# Tuning a nanobody against a Bacillus DUF2750 protein

The target is a DUF2750 domain-containing protein from Bacillus: MNEKELEMTLKLDPEKRYRYFIKKVVDYEEVWSLSNDKGWAISEDDNGTIQLHFWPTEEHAKQCSIEKWKGTYPESISLEDFVENWLPGMLEDKVGISIFFNNIDSVSIPISQVLSDIKDELENY

The starting nanobody is: QLQLVESGGGLVQAGGSMRLSCAASRNIDYATMGWHRQAPGKQRELVAKIDSARTTYADSVKGRFTISRDNTKNTVYLQMNSLKVEDTAVYYCAARSYRWPGRYWGQGTQVTVSS

The predicted pose of the binder on its target:
């Protein structure tokens, strides 16, 4: 991914960034997170619910390794593991999801919708 | 509390093979499992990791080492072939998941490769 694509995708509104994420993770069969030896990058939503964060590429995740997440590094997760273990486990544990945070915002979306959208996109291949 | 117990280490001649095992005290199906090693005077380094579908290897071991898992036995393996003296280290099993704030580590098993 070149610098122009990185800059343009970071400026997309949250819903367009979400659609880019779905297409990209299905295309590359991997999802990116931020982590370090102490854990994963997390935040709280307005209701106090803990959220985990995911990005379409290493470069997009790297942009968010700042401030409270300084010292984290991008770590990839296979798409199969994401769909089969991560998302179902998060749904069971009532952990929220934040997709393609750009240091400003992300889309508000239920995990069940993310699962459905990934499965629908996989049908195009 | 997850416990990890490594076994299978010991002394081996260069060019030889060795298989390490890591028994987990609980179900590990949802965890990312890995092997790390620490040679004397060096920092601990990732050797290999495995999630439900994908394996990843350090460049120094690609083509020689294979990580695998048997979830029915809650066990992770590291098959080490074409061993070199440089592979001498304490090997540690590790587990992590979104459900834990950090990694769980085993106590380690010594692997010594003689020339």
């Amino acid at each position: 991914m070149n610098e122009k694509e990185l800059e343009m995708t970071l400026k997309l509104d949250p819903e367009k960034r979400y659609r880019y994420f779905i297409k990209k993770v299905v295309d590359y069969e991997e999802v990116w997170s931020l982590s370090n030896d102490k854990g994963w990058a997390i935040s709280e939503d307005d209701n106090g619910t803990i959220q985990l964060h995911f990005w379409p590429t290493e470069e997009h995740a790297k942009q968010c390794s700042i401030e409270k997440w300084k010292g984290t590094y991008p770590e990839s997760i296979s798409l199969e593991d994401f769909v089969e273990n991560w998302l179902p486990g998060m749904l069971e544990d009532k952990v929220g999801i934040s997709i393609f945070f750009n240091n400003i915002d992300s889309v508000s979306i239920p995990i069940s919708q993310v699962l459905s959208d990934i499965k629908d996109e996989l049908e195009n291949y | 509390q997850l416990q990890l117990v490594e076994s299978g280490g010991g002394l081996v001649q260069a060019g030889g093979s060795m298989r390490l095992s890591c028994a987990a005290s609980r179900n590990i199906d949802y965890a990312t499992m890995g092997w790390h090693r620490q040679a004397p005077g060096k920092q601990r380094e990732l050797v290999a990791k495995i999630d439900s579908a994908r394996t990843t290897y350090a460049d120094s071991v690609k083509g020689r080492f294979t990580i695998s898992r048997d979830n029915t036995k809650n066990t992770v393996y590291l098959q080490m072939n074409s061993l070199k003296v440089e592979d001498t280290a304490v090997y540690y099993c590790a587990a992590r998941s979104y459900r834990w704030p950090g990694r769980y580590w085993g106590q380690g098993t010594q692997v010594t490769v003689s020339s």

The site on the target spans strands, loops and helices. It offers hydrophobic side chains, including W40, I42, I50, L52, W86 and M90, and many acidic ones, such as E75, D81, E92 and D93.

Every structure and outcome here is a computer prediction, untested at the bench. Residues are numbered sequentially along each chain, without an antibody numbering scheme. Each mutant is built on the current lead and compared with it. At first that is the starting nanobody, which has no reliably predicted position on the target.

## 1. Y98→V

With Y98→V in CDR3, the nanobody's third binding loop, computed binding goes down. A large aromatic side chain gives way to a small branched one, but neither design docks convincingly, so contacts cannot explain the loss.

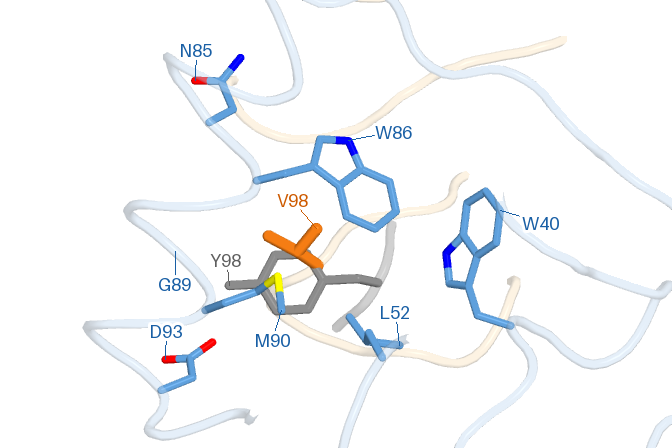
Y98→V, with the old side chain in gray, the new one in orange and target residues, including W86, G89 and M90, in blue. These views use one predicted model apiece and draw its polar contacts as dashes; the text counts only contacts that most of the models share.

## 2. S52→N and Y98→L

Pairing S52→N in CDR2 with Y98→L also lowers computed binding. Asparagine is bulkier than serine, and leucine is hydrophobic without tyrosine's ring. The pose stays uncertain, and the two effects cannot be separated.

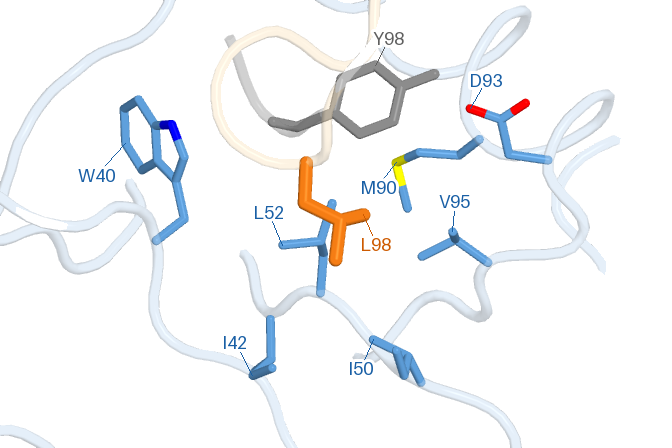
Y98→L, shown with target residues including W40, L52 and M90.

## 3. R99→L

Computed binding goes down with R99→L in CDR3. Losing a positive charge may be unhelpful against an acidic target, though there is no dependable pose to confirm that.

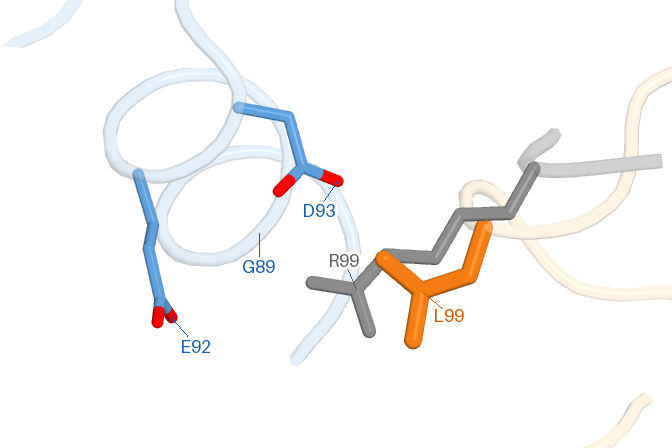
R99→L, shown with target G89, E92 and D93.

## 4. Y98→N

The replacement Y98→N sends computed binding down. With no trustworthy contacts to read, we can only infer that tyrosine's size or ring matters, since both polar asparagine and nonpolar valine fall short.

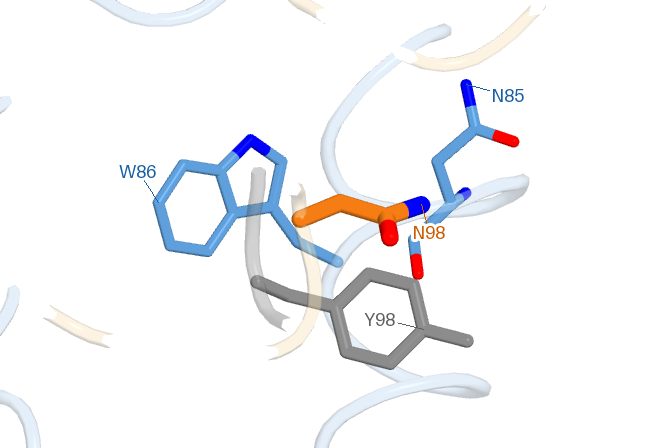
Y98→N with target N85 and W86, the old binder laid onto the new pose.

## 5. Y98→R and W100→V

This mutant combines Y98→R with W100→V, and computed binding falls. CDR3 loses two aromatic side chains and gains a positive charge. The pose remains unresolved, but added charge evidently does not make up for what is removed.

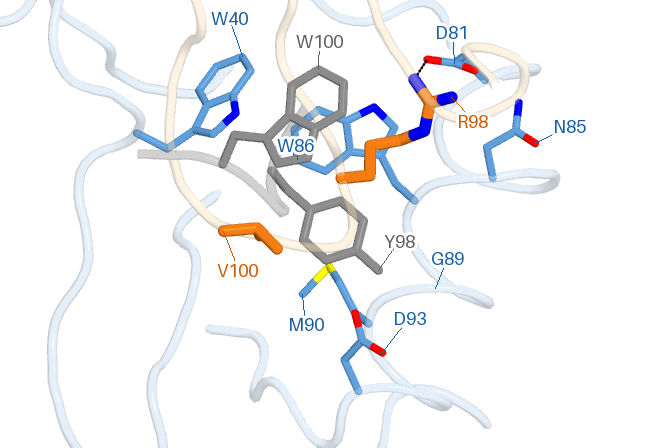
Y98→R and W100→V, shown with target residues including W40, W86 and D93.

## 6. R96→Q and Y98→V

When R96→Q in CDR3 accompanies Y98→V, computed binding is about unchanged, and the starting design remains the current lead. There is still no clear pose. However, Y98→V alone is a loss, so glutamine at 96 appears to offset it.

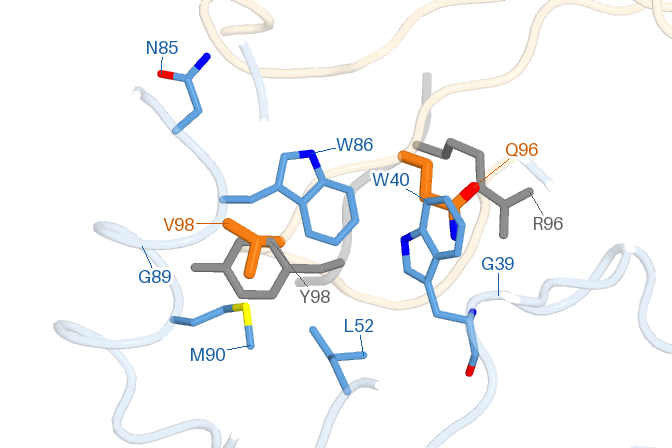
R96→Q and Y98→V, shown with target residues including G39, W40 and W86.

## 7. R96→N

With R96→N alone, computed binding goes up sharply, and this mutant becomes the current lead. The nanobody now takes a well-defined pose in which its N96 hydrogen-bonds to target W40 and rests against it.

A short, neutral amide plausibly fits beside the tryptophan where a long, charged arginine does not. That would also account for the apparent benefit of glutamine.

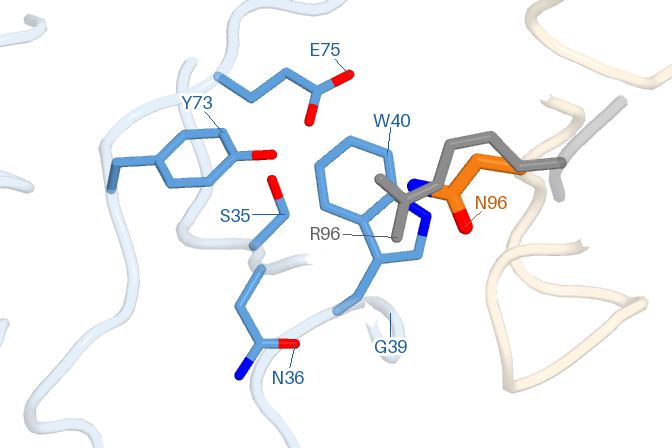
R96→N, shown with target residues including S35, W40 and E75.

## 8. A53→R

The CDR2 replacement A53→R drives computed binding far down. The binder's alanine sits against target E80, so arginine might seem a natural salt-bridge partner, yet the mutant no longer docks reliably. There may be room here only for a small side chain, whatever its charge.

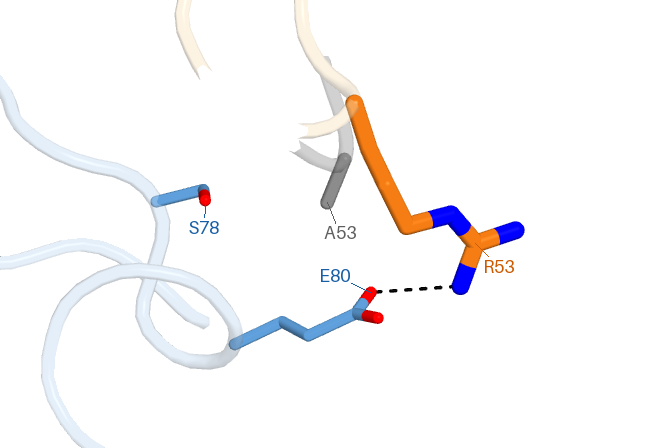
A53→R, shown with target S78 and E80.

## 9. N96→M and R99→E

Making N96→M and R99→E together lowers computed binding. Methionine lies against target S35 and W40 but lacks asparagine's hydrogen bond. At binder position 99, arginine's salt bridges to target E92 and D93 vanish, and glutamate only grazes D93. Putting an acid near other acids is a likely cost, although either replacement could contribute.

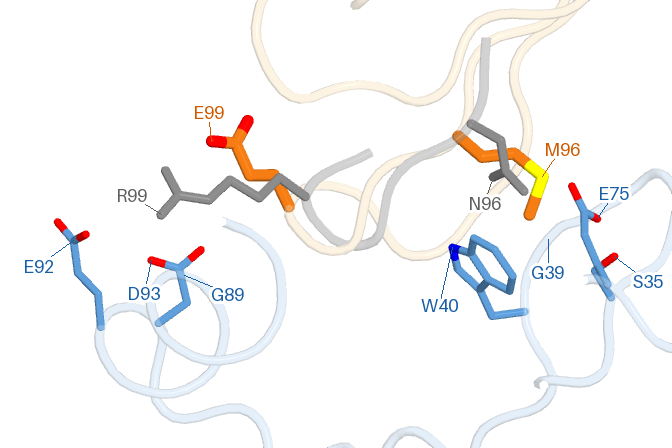
N96→M and R99→E, shown with target residues including S35, W40, E92 and D93.

## 10. R99→Q

On its own, R99→Q brings computed binding down. Neutral glutamine gives up the salt bridges to target E92 and D93 and finds no lasting contact in their place. Elsewhere, binder R103 loses its hydrogen bond to target S35 and its packing against D37. The charge at 99 may therefore help hold more of CDR3 in position.

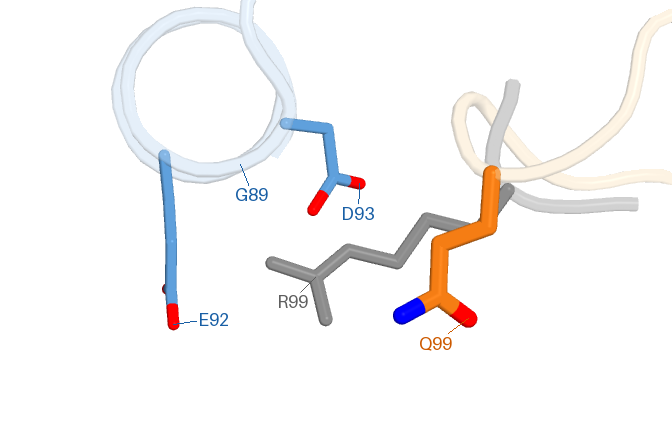
R99→Q, shown with target G89, E92 and D93.

## 11. Y98→G

After Y98→G, computed binding goes down. The binder's tyrosine lies on a helical surface formed by target W86, G89 and M90, whereas glycine merely brushes those residues and L52.

New hydrogen bonds appear, from binder T32 to target D81 and between the backbones of binder P101 and target W40. They apparently do not repay the loss of a broad ring covering a nonpolar patch.

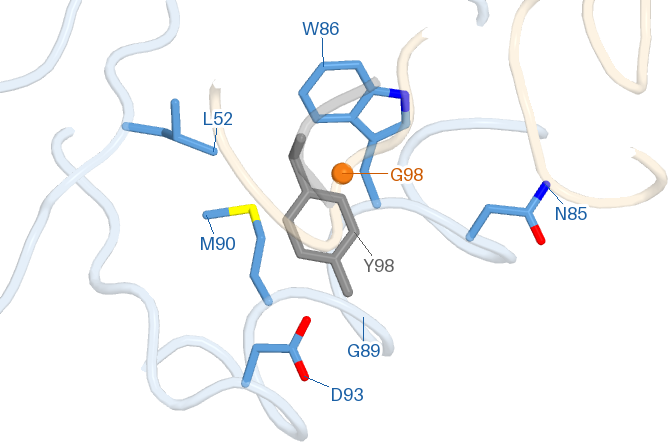
Y98→G, shown with target residues including L52, W86, G89 and M90.

## 12. R99→H and P101→I

The CDR3 pair R99→H and P101→I leaves computed binding roughly level, so neither is kept. Histidine makes a hydrogen bond to target D93 in place of arginine's salt bridges to E92 and D93. Proline only skims target K38, G39 and W40, while isoleucine's backbone hydrogen-bonds to that of W40. A loss at 99 and a gain at 101 may be cancelling out.

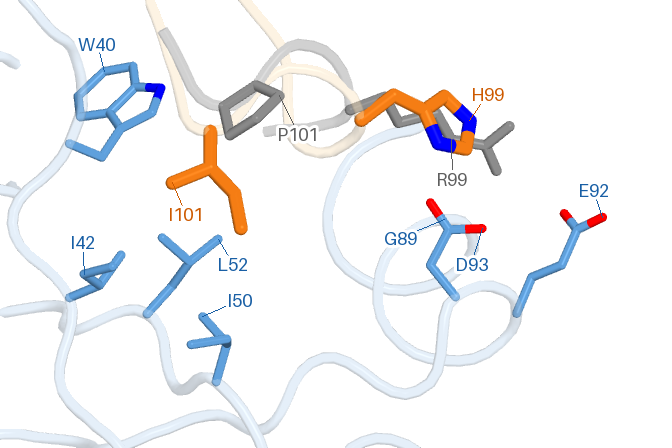
R99→H and P101→I, shown with target residues including W40, I42, E92 and D93.

## 13. D51→E and Y98→W

Two conservative enlargements, D51→E in CDR2 and Y98→W, take computed binding down. Glutamate keeps aspartate's hydrogen bonds to target S78 and stays near the negative charge of D81, but its packing shifts from D81 to I77 and S78. Tryptophan still covers target W86 and G89 while trading M90 for D93.

Binder A53 also loses contact with target E80. The extra bulk may disturb a close fit, though neither replacement can be singled out.

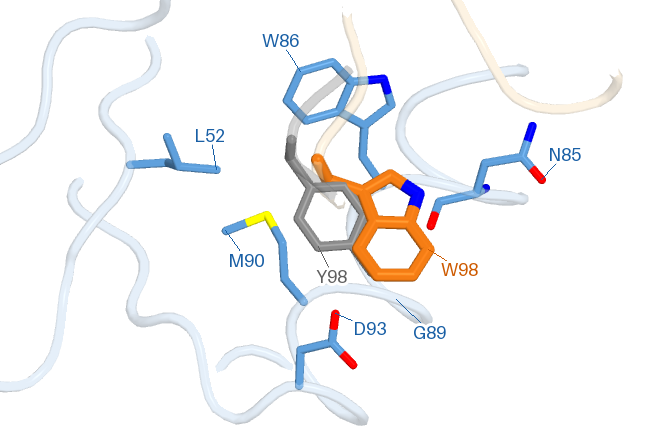
Y98→W, shown with target residues including W86, G89, M90 and D93.

## 14. D51→G

With D51→G, computed binding drops steeply. The binder's aspartate sits against target D81, a like-charge pairing that looks worth removing, but it also hydrogen-bonds to both the side chain and backbone of target S78. With glycine, the nanobody has no settled pose. Those bonds probably outweigh the repulsion, and glycine may also loosen the loop.

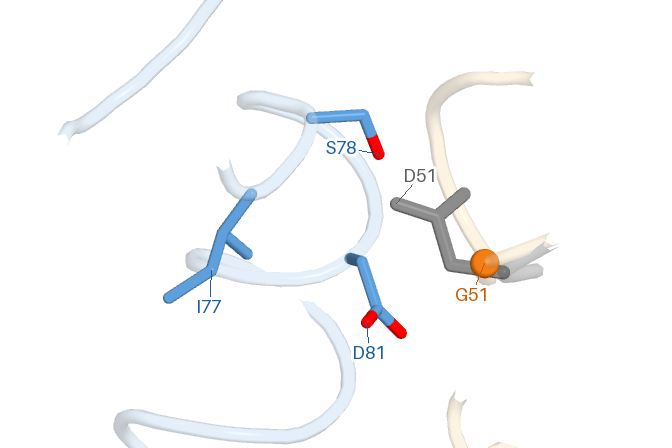
D51→G with target I77, S78 and D81, the mutant laid onto the earlier design's pose.

## 15. P101→F and G102→E

The neighbouring CDR3 replacements P101→F and G102→E raise computed binding, and both join N96 in the current lead. Where proline makes only glancing contact, phenylalanine nestles against target I42, I50, L52 and V95, and its backbone hydrogen-bonds to that of W40. Binder E102, like the glycine before it, hardly reaches target K38 and G39.

An aromatic ring on a hydrophobic cluster is the likelier source of the gain, but neither replacement is tested alone.

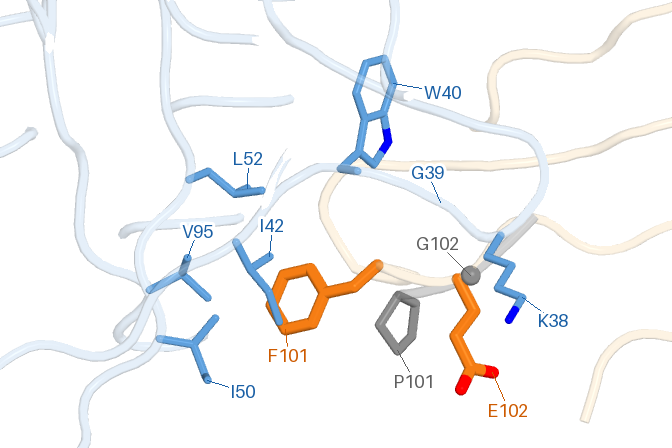
P101→F and G102→E, shown with target residues including W40, I42, I50, L52 and V95.

## 16. Y30→K

Computed binding goes up with Y30→K in CDR1, and the current lead takes on this replacement. Tyrosine and lysine both lean on target N85, so the contacts do not explain the gain. Longer-range attraction between lysine and the acidic surface is one possibility.

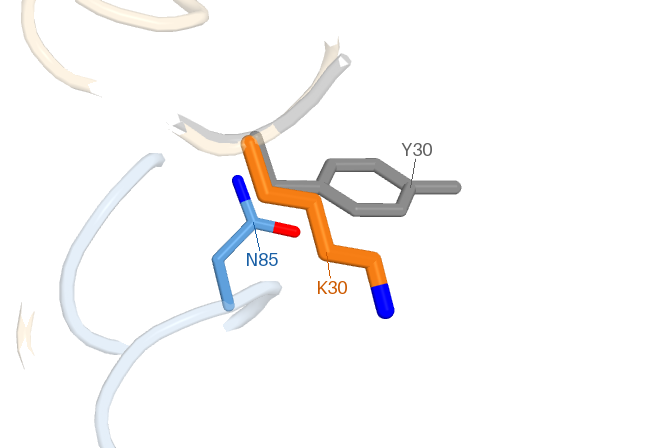
Y30→K, shown with target N85.

## 17. S97→P

Introducing S97→P in CDR3 moves computed binding down. Serine touches target W40 and W86 only lightly, and proline makes no consistent contact. With so little direct contact at stake, the cost may come from proline constraining the backbone between binder N96 and Y98.

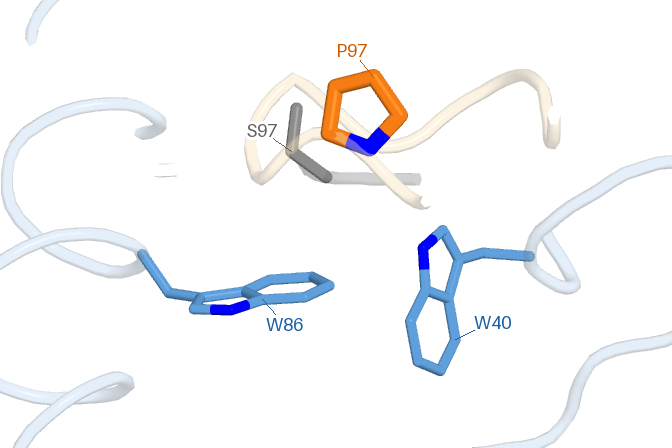
S97→P, shown with target W40 and W86.

## The resulting design

The best design overall carries Y30→K, R96→N, P101→F and G102→E: QLQLVESGGGLVQAGGSMRLSCAASRNIDKATMGWHRQAPGKQRELVAKIDSARTTYADSVKGRFTISRDNTKNTVYLQMNSLKVEDTAVYYCAANSYRWFERYWGQGTQVTVSS

Its computed binding is far above that of the starting nanobody, and its interface is predicted with confidence.

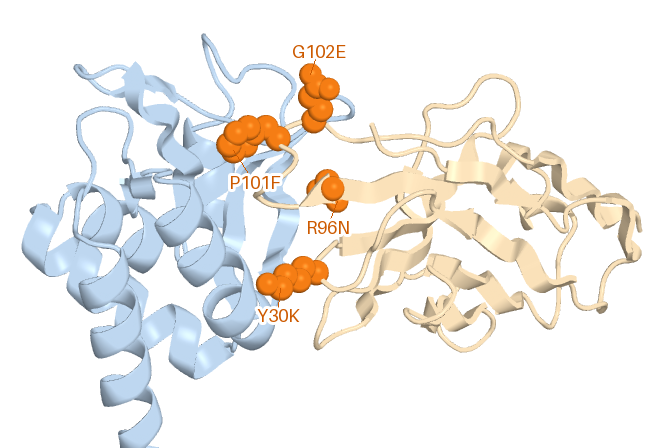
The whole final complex, with the target in pale blue, the binder in pale orange and side chains that differ from the start as orange spheres.

## What this target wants from a binder

In CDR3, the predictions favor a compact, neutral amide at 96 against target W40. Asparagine there gives the largest step up, although the final model retains only its packing, without the hydrogen bond. They also favor tyrosine at 98 over target W86, G89 and M90, and arginine at 99 beside target E92 and D93. Phenylalanine at 101, introduced along with E102, covers target I42, I50 and L52.

In CDR2, the models prefer aspartate at 51 for hydrogen bonding to target S78, and a small alanine at 53. In CDR1, lysine at 30 does better than tyrosine.

Unchanged residues complete the predicted interface. Binder K49 and R103 form salt bridges with target E75, and binder R54 does so with target E30. Binder S52 hydrogen-bonds to target D81 and N85, while binder R103 and framework W105 hold the target loop around D37.

The predictions argue against arginine at binder positions 53 or 96, glycine at 51, proline at 97, a smaller side chain at 98 and removal of the positive charge at 99. Even on this acidic surface, they seem to favor positive charge only where the side chain fits.